The starting design was a nanobody (VHH) of 112 residues, modelled against the copper amine oxidase N-terminal domain-containing protein of Paenibacillus physcomitrellae. It met the target with all three CDRs and part of its framework. The structures and binding effects described here are model predictions, and none is an experimental finding.

Target sequence, possibly a single domain of the protein: MINGKPLSFNTKPILINGNTMVPFRQIFESLGMNVNWDSKTKNIIATKADLTIKMTLDSFKATVNNKEFILTQTPFDSPDGIVYVNLRFISEAVGATVSWDNVKKIASIDTE

Starting design, numbered sequentially along the chain: EVQLVESGGGLVQAGGSLRLSCVASGIESLSEFMAWYRQPPGNERDWVATIAGGLILYADSVKGRFTVSRDNAKNTLYLQMNSLEPEDTATYYCWDESRGIWGQGTLVTVSS

The two are predicted to dock like this:
């Protein structure tokens, strides 16, 4: 089984408290997602087909298709105006969606 | 006790290739979130590449030349380095993000 596409970033990921943080627009757009950023509410919403990811700056709470997750590192805004998100969370969210899409059409198994 | 041990470093001519290995011991399976970093002489540790579940990210300076892969049966993470340049000279470190542990490093010297 082929993993996702290799990605190359113009802005380097940074390591915060052992968490790899990546620029949110680059990662979501590279995954083919539409990204909405609301600077007033500090909400990040990324969508495609059957996947909706929601996060809020400086909050440990996030959702994937309305399922709650606790982040190991909050999304944050850098002094350079770049918003960073936790790569582990994004990888897990995409992986859960791939598993959900590939499940054998048995709805009770898809409750991840 | 979990340990990461890098190997495969050495002296190589510019344009040459090396494959680095990072063997994880003391665990039943390799972490899903691993990375390669490098520390050039006299400089800070710099990000090279990350494998995060189904995602693989590369620094711009190594894209197209370096390839990360893993062999879960051997608990080993690989870094294939092609078209090496003197600027790639560094001690290369394996990073297990899930466990927060670094390897001891393996020295790569690229001569012109």
């Amino acid at each position: 089984m082929i993993n996702g596409k290799p990605l190359s970033f113009n802005t380097k990921p940074i390591l915060i408290n052992g968490n790899t943080m990546v620029p949110f627009r680059q990662i979501f757009e590279s995954l083919g997602m539409n990204v909405n950023w609301d600077s007033k509410t500090k909400n990040i919403i990324a969508t495609k087909a059957d996947l909706t990811i929601k996060m809020t700056l400086d909050s440990f709470k996030a959702t994937v298709n309305n399922k709650e997750f606790i982040l190991t590192q909050t999304p944050f805004d850098s002094p350079d105006g770049i918003v960073y998100v936790n790569l582990r969370f994004i990888s897990e969210a995409v992986g859960a969606t791939v598993s959900w899409d590939n499940v054998k059409k048995i709805a009770s198994i898809d409750t991840e | 006790e979990v340990q990461l041990v890098e190997s495969g470093g050495g002296l190589v001519q510019a344009g040459g290739s090396l494959r680095l290995s990072c063997v994880a011991s003391g665990i039943e399976s390799l972490s899903e979130f691993m990375a390669w970093y490098r520390q050039p002489p006299g400089n800070e540790r710099d990000w090279v590449a990350t494998i995060a579940g189904g995602l693989i990210l590369y620094a711009d300076s190594v894209k197209g030349r370096f390839t990360v892969s893993r062999d879960n049966a051997k608990n080993t993470l690989y870094l294939q380095m092609n078209s090496l340049e003197p600027e790639d000279t560094a001690t290369y470190y394996c990073w297990d993000e899930s466990r927060g542990i670094w390897g001891q490093g393996t020295l790569v010297t690229v001569s012109s």

In CDR2, binder Tyr58 formed a backbone hydrogen bond with target Leu7, at the edge of a strand. Binder Leu57 lay against target Phe9 and Leu87, while binder Ala52 and Leu55 met the helix carrying Leu87 and Ser91. Phe33 of CDR1 rested on target Arg88 and Glu92. In CDR3, Trp95 and Glu97 covered target Leu15 and Gly18 to Thr20. From the framework, Asp46 formed a salt bridge with target Lys12, and Trp47 and Trp102 leaned on target Pro13 and Leu15, respectively.

Each step changed the binder and was compared with the parent sequence, the best design up to that point.

## Step 1: positions 33 and 97

With p.Phe33Arg + p.Glu97Gln, predicted affinity was far lower, and the complex could not be modelled reliably. Arg33 would put a positive charge where a ring had rested on target Arg88, and Gln97 removed the carboxylate from a residue hydrogen-bonded to target Thr20. Either could have been responsible.

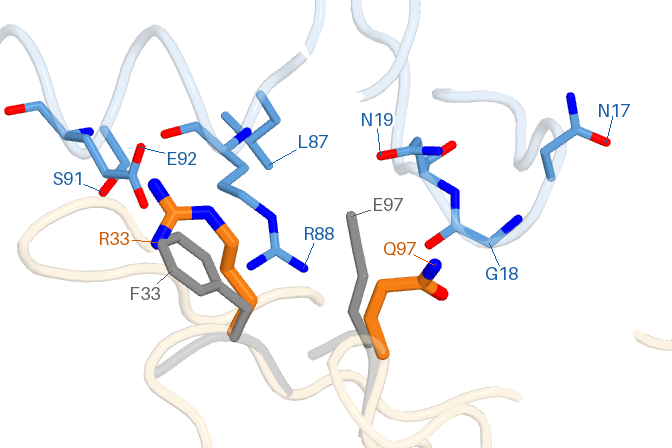
The p.Phe33Arg + p.Glu97Gln variant laid onto the earlier pose near target Asn19, Arg88 and Glu92, with old side chains gray, new ones orange and target residues blue. Dashes in these pictures mark polar contacts in a single prediction; some don't hold up in repeat predictions, and the text doesn't count them.

## Step 2: positions 55 and 57

The variant p.Leu55Phe + p.Leu57Ser was a much poorer predicted binder. No dependable pose emerged. Serine probably could not replace leucine against the nonpolar target residues Phe9 and Leu87, and the larger Phe55 may also have fitted badly beside target Ser91.

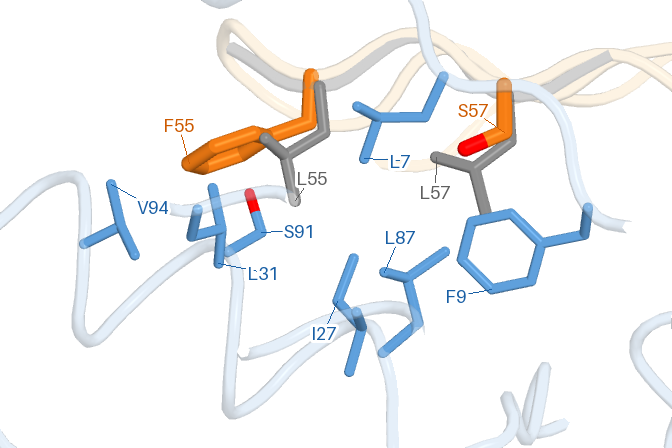
The p.Leu55Phe + p.Leu57Ser variant laid onto the earlier pose near target Phe9, Leu87 and Ser91.

## Step 3: positions 55 and 56

Predicted binding was greatly reduced by p.Leu55Thr + p.Ile56Thr, and the binder's placement became uncertain. Leu55 had rested on target Ser91, while Ile56 only grazed target Leu7. Two smaller, more polar side chains may have left CDR2 with too little hydrophobic surface.

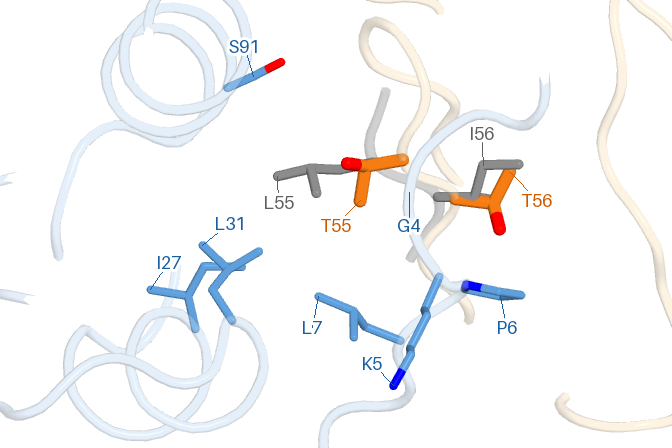
The p.Leu55Thr + p.Ile56Thr variant laid onto the earlier pose near target Pro6, Leu7 and Ser91.

## Step 4: positions 54 and 58

The pair p.Gly54Val + p.Tyr58Asp was computed to be strongly favorable and became the parent sequence. Gly54 had hardly reached target Ser91, whereas Val54 settled against target Gly95, where the lack of a side chain leaves room for a nonpolar group. Asp58 gave up the tyrosine's contact with target Pro6 but kept the backbone bond to Leu7, added another to Phe9, and hydrogen-bonded to Ser8.

The pose shifted. Binder Asp60 gained a backbone bond to target Phe9 and a contact with Asn10, while binder Phe33 left target Glu92. Longer pairing along the target strand and the new helix contact plausibly both helped, though neither change was tested alone.

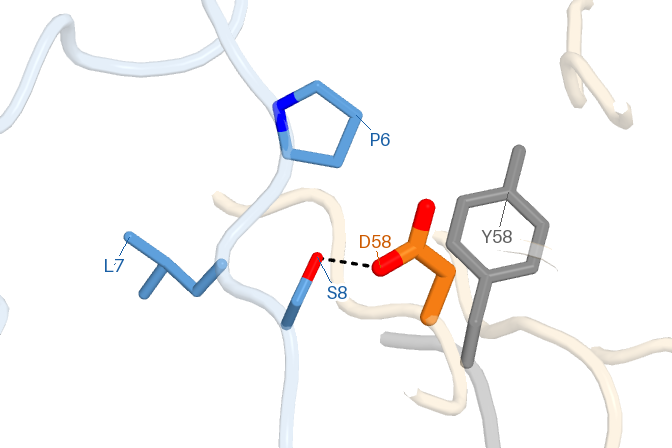
Close-up of p.Tyr58Asp with target Pro6, Leu7 and Ser8.

## Step 5: positions 33 and 57

Predicted affinity was lower for p.Phe33Leu + p.Leu57Phe. Leu33 moved from target Arg88 and Ser91 to Leu87, and Phe57 reached beyond target Phe9 and Leu87 to Val22 and Ile27. The binder shifted: its Val54 left target Gly95 for Met1 and Leu7, its Ala52 lost the backbone bond to target Ser91, and its Trp47 left target Phe9. The extra hydrophobic contact may have come at the cost of the grip on the helix.

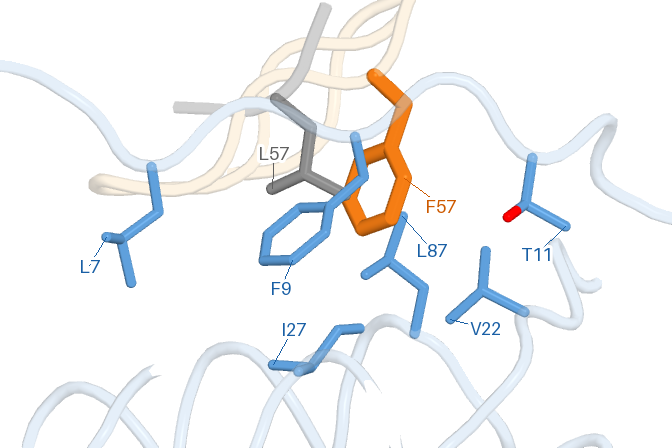
Close-up of p.Leu57Phe with target Phe9, Val22, Ile27 and Leu87.

## Step 6: positions 33 and 53

After p.Phe33Tyr + p.Gly53Leu, predicted binding was essentially unchanged, and the parent sequence was kept. Tyr33 stayed on target Arg88 and traded contact with Ser91 for packing and a hydrogen bond at Glu92. Leu53 covered target Ser91 and Glu92, where glycine had offered almost nothing. The added contacts do not explain the lack of a gain.

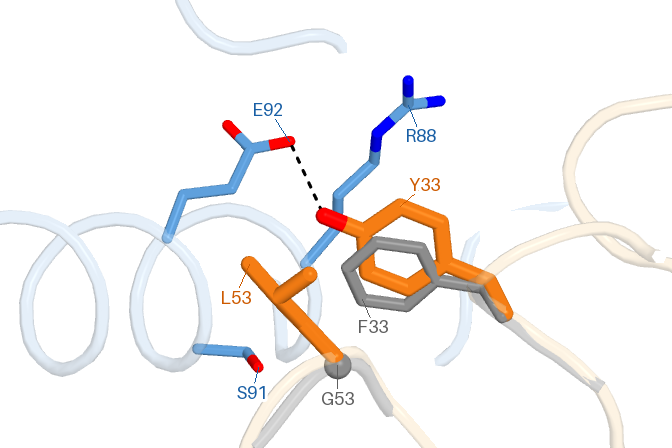
Close-up of p.Phe33Tyr + p.Gly53Leu with target Arg88, Ser91 and Glu92.

## Step 7: positions 54 and 57

The combination p.Val54Tyr + p.Leu57Tyr was computed to be highly unfavorable, and it yielded no trustworthy pose. Tyr54 may have been too large for valine's place against target Gly95. Tyr57 would bring both bulk and a hydroxyl to the nonpolar patch at target Phe9 and Leu87.

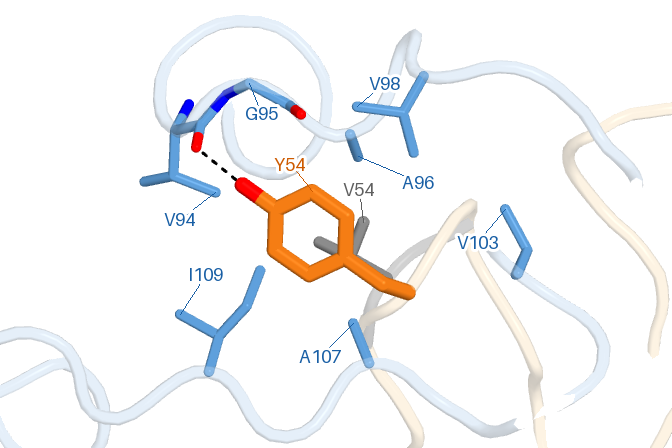
Close-up of p.Val54Tyr with target Val94, Gly95 and Ala96.

## Step 8: positions 55 and 57

With p.Leu55Trp + p.Leu57Phe, the design was a far poorer predicted binder and could not be placed with confidence. The leucines had lain against target Ser91, Phe9 and Leu87. Phe57 had still allowed a pose in step 5, so Trp55, or crowding between the two rings, was a likely source of trouble.

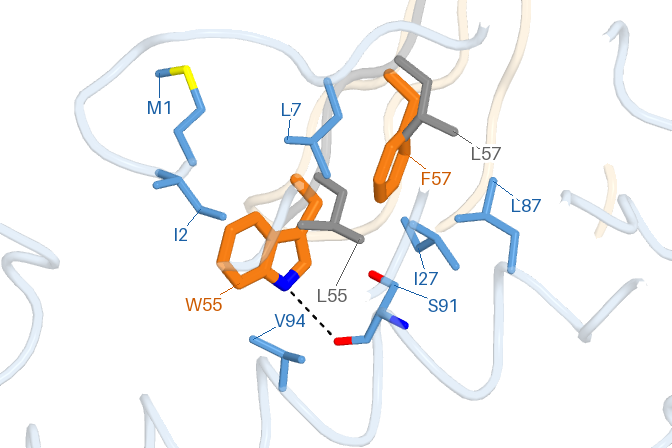
Close-up of p.Leu55Trp + p.Leu57Phe with target Leu7, Ile27, Leu87 and Ser91.

## Step 9: positions 53 and 98

Predicted binding was reduced by p.Gly53Ser + p.Ser98Arg. Ser53, like glycine, only brushed target Ser91. In CDR3, Ser98 had hydrogen-bonded to target Arg88, whereas Arg98 formed a salt bridge with target Glu92 but brought its positive charge close to Arg88. Binder Glu97 gained a salt bridge to Arg88 and lost its packing against target Thr20. Repulsion and this rearrangement may have outweighed the new ion pairs.

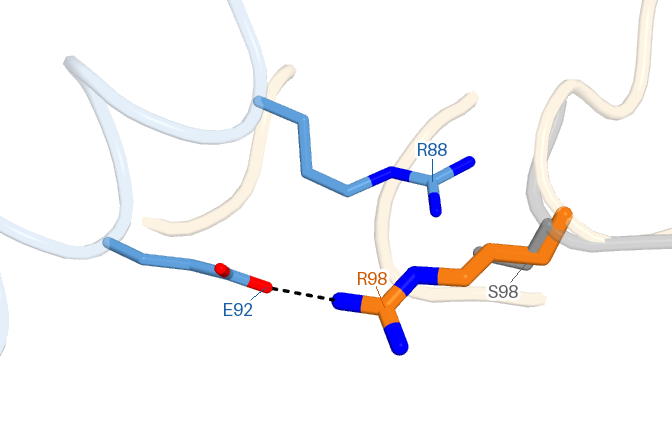
Close-up of p.Ser98Arg with target Arg88 and Glu92.

## Step 10: positions 57 and 98

The changes p.Leu57Val + p.Ser98Gly were computed to be unfavorable. Val57 kept target Phe9 and Leu87 and added Leu7, but Gly98 had no side chain to hydrogen-bond with target Arg88. Binder Val54 gained a backbone bond to target Ser91 as binder Phe33 left it. Losing the bond to Arg88 was the most evident cost, although the shorter valine may also have fitted less snugly.

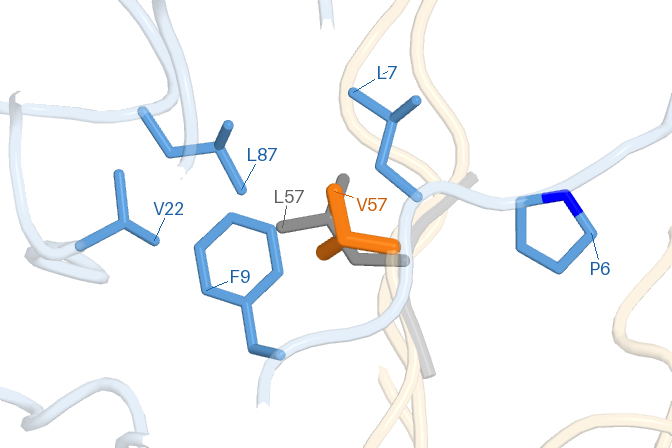
Close-up of p.Leu57Val with target Leu7, Phe9 and Leu87.

## Step 11: positions 58 and 97

For p.Asp58Leu + p.Glu97Asp, predicted affinity was much lower. Leu58 retained the backbone bonds to target Leu7 and Phe9 and touched Pro6, but lost Ser8, which bonded to binder Asp60 instead. The shorter Asp97 kept a hydrogen bond to target Thr20 and formed a salt bridge with Arg88, while losing the bond to the Thr20 backbone and the packing along Gly18 to Thr20. Since strand pairing survived, the side-chain fit at one or both positions appeared to matter.

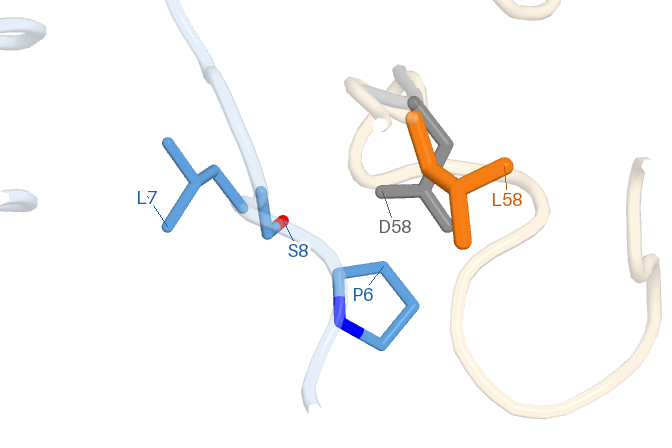
Close-up of p.Asp58Leu with target Pro6, Leu7 and Ser8.

## Step 12: positions 52 and 55

The variant p.Ala52Ser + p.Leu55Phe was a much poorer predicted binder. Phe55 entered a hydrophobic cluster of target Ile2, Ile27, Leu31, Leu87 and Ile90, still touching Ser91. The pose shifted, and Ser52 lost both alanine's contact with target Leu87 and its backbone bond to Ser91. Binder Val54 left target Gly95, and binder Glu97 no longer lay against target Thr20. As in step 5, a ring in CDR2 seemed to gain burial by displacing its neighbors.

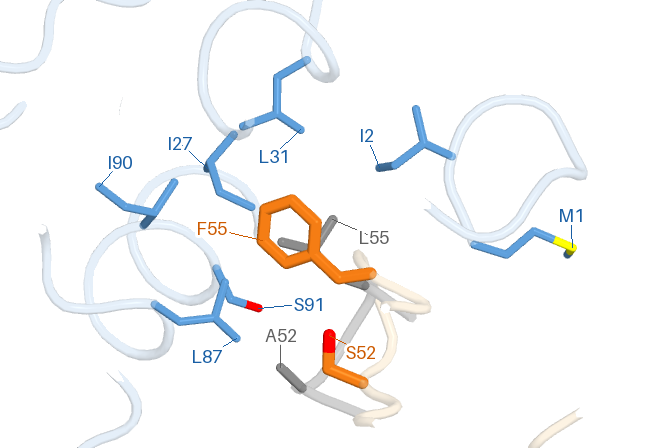
Close-up of p.Ala52Ser + p.Leu55Phe with target Ile2, Ile27, Leu31, Leu87 and Ser91.

## Step 13: positions 53 and 98

Predicted binding was improved by p.Gly53Leu + p.Ser98Asp, and both changes were carried forward. Asp98 replaced serine's hydrogen bond to target Arg88 with a salt bridge. Leu53 filled space over target Ser91 and Glu92, and binder Ile56 and Asp58 picked up target Met1 and Pro6, respectively. Leu53 had made the same contacts in step 6 without a net gain, which hinted that the charge pairing mattered more, though Tyr33 could have masked a benefit there.

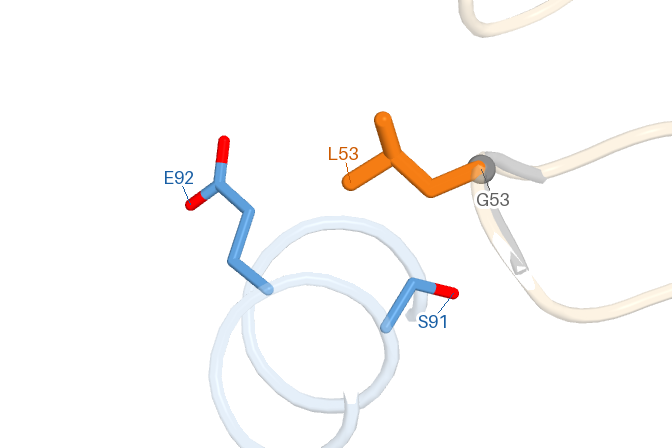
Close-up of p.Gly53Leu with target Ser91 and Glu92.

## Step 14: positions 52 and 100

With p.Ala52Thr + p.Gly100Gln, predicted affinity was higher, and this became the parent sequence. Ala52 had touched target Leu87 and bonded to Ser91 through its backbone; Thr52, offering both a hydroxyl and a methyl, hydrogen-bonded to Ser91 and sat against it. Gly100 had made no lasting contact, but Gln100 reached the target loop at Gly18 and bonded to its backbone.

Binder Phe33 moved from target Ser91 to Thr20 and Leu87, binder Val54 gained Ser91, and binder Leu53 lost its packing on Ser91 and Glu92. Either new polar contact could have contributed.

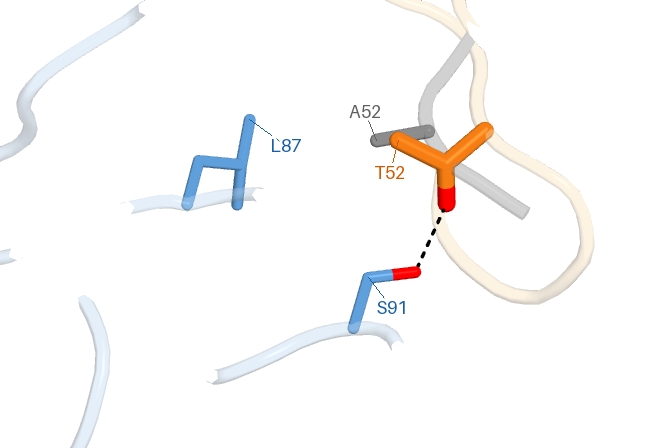
Close-up of p.Ala52Thr with target Leu87 and Ser91.

## Step 15: positions 55 and 98

The pair p.Leu55Ile + p.Asp98Glu made a poorer predicted binder. Ile55 kept target Ser91 and added Leu31, but Glu98 lost the salt bridge and scarcely met target Arg88. In the framework, Asp46 and Trp47 lost packing against target Lys12, and Trp47 also left target Phe9. The result suggested that an acid at position 98 needed the right length as well as the right charge, although Ile55 may have shared the cost.

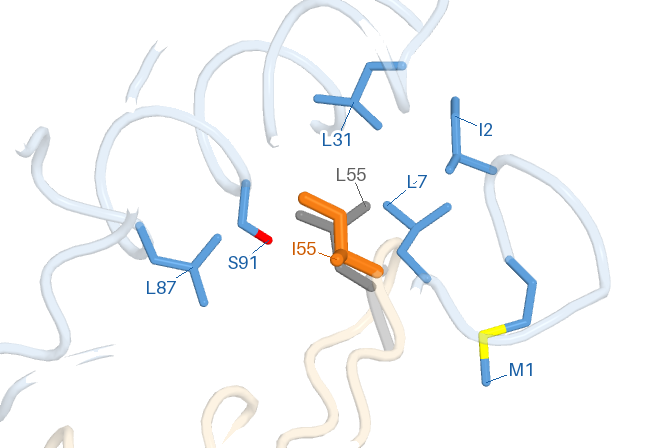
Close-up of p.Leu55Ile with target Leu31, Leu87 and Ser91.

## Step 16: positions 52 and 54

Predicted binding was sharply reduced with p.Thr52Ser + p.Val54Thr. Ser52 kept the hydrogen bond to target Ser91 but no longer packed against it. Thr54 also bonded to Ser91 and stayed on target Val94, while losing valine's packing on Ser91 and Gly95. Binder Phe33 slipped from target Thr20 back to Ser91. Each change cost a methyl group, suggesting that hydrogen bonds could not replace close nonpolar contact on this helix.

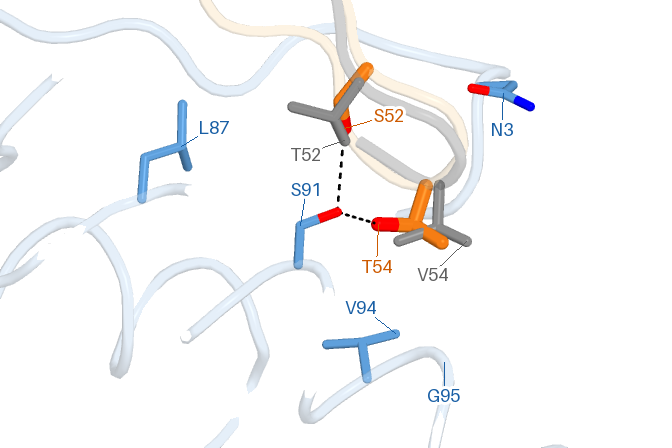
Close-up of p.Thr52Ser + p.Val54Thr with target Ser91, Val94 and Gly95.

## Step 17: positions 55 and 98

The combination p.Leu55Pro + p.Asp98Glu was computed to be strongly unfavorable, with no reliable pose. Glu98 had also been present in step 15, where the loss was smaller and a pose survived, so proline was the likelier cause of the further decline. It probably distorted the CDR2 backbone as well as removing the leucine that rested on target Ser91.

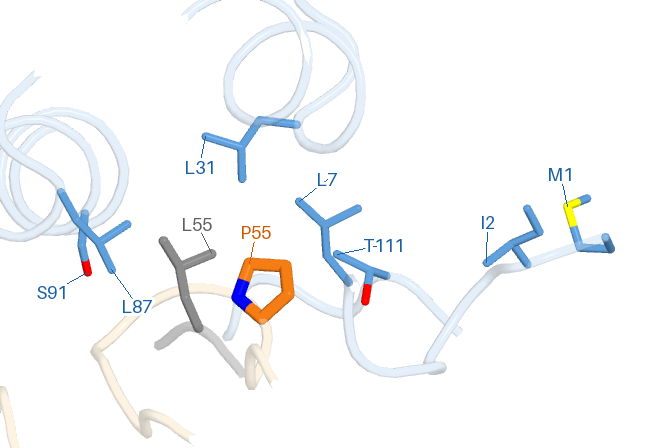
Close-up of p.Leu55Pro with target Leu31, Leu87 and Ser91.

## The resulting design

The best design came from step 14 and carried p.Ala52Thr + p.Gly53Leu + p.Gly54Val + p.Tyr58Asp + p.Ser98Asp + p.Gly100Gln. Its predicted affinity was far higher than that of the starting design, and its interface was modelled with confidence.

Final sequence: EVQLVESGGGLVQAGGSLRLSCVASGIESLSEFMAWYRQPPGNERDWVATITLVLILDADSVKGRFTVSRDNAKNTLYLQMNSLEPEDTATYYCWDEDRQIWGQGTLVTVSS

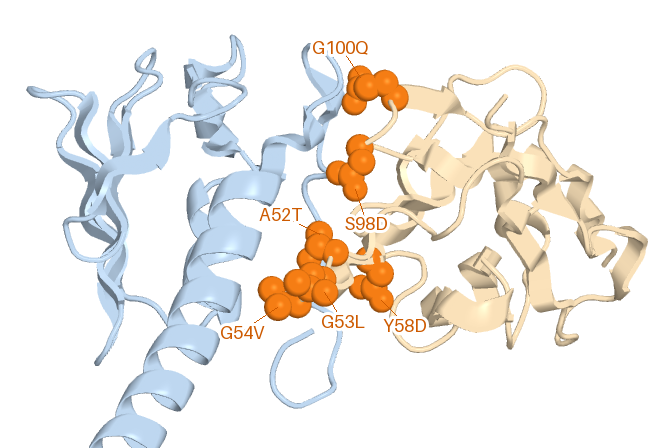
The whole final complex, with the target pale blue, the binder pale orange and the side chains that differ from the start as orange spheres.

## What the predictions favored

Along the target strand from Leu7 to Phe9, the predictions favored backbone pairing through binder positions 56, 58 and 60, with Asp58 also bonding to target Ser8. On the helix from target Leu87 to Gly95, they favored compact side chains with nonpolar surface: binder Thr52 and Val54, beside Leu55 and Leu57. Binder Leu53 was tolerated, with no clear contribution of its own.

Target Arg88 was best met by a short acid at binder position 98 and an aromatic ring at 33. Target Gly18 to Thr20 suited the longer polar side chains of binder Glu97 and Gln100. Binder Asp46, Trp47, Trp95 and Trp102 served target Lys12, Pro13 and Leu15, but were never varied.

Because changes came in pairs, these preferences remain inferences. The predictions argued against aromatic rings at binder positions 54, 55 and 57, polar replacements there, proline at 55, positive charge near target Arg88, and altering the length of either CDR3 acid. Every variant that replaced binder Leu55 or Leu57 had lower predicted affinity, even when it touched more of the target.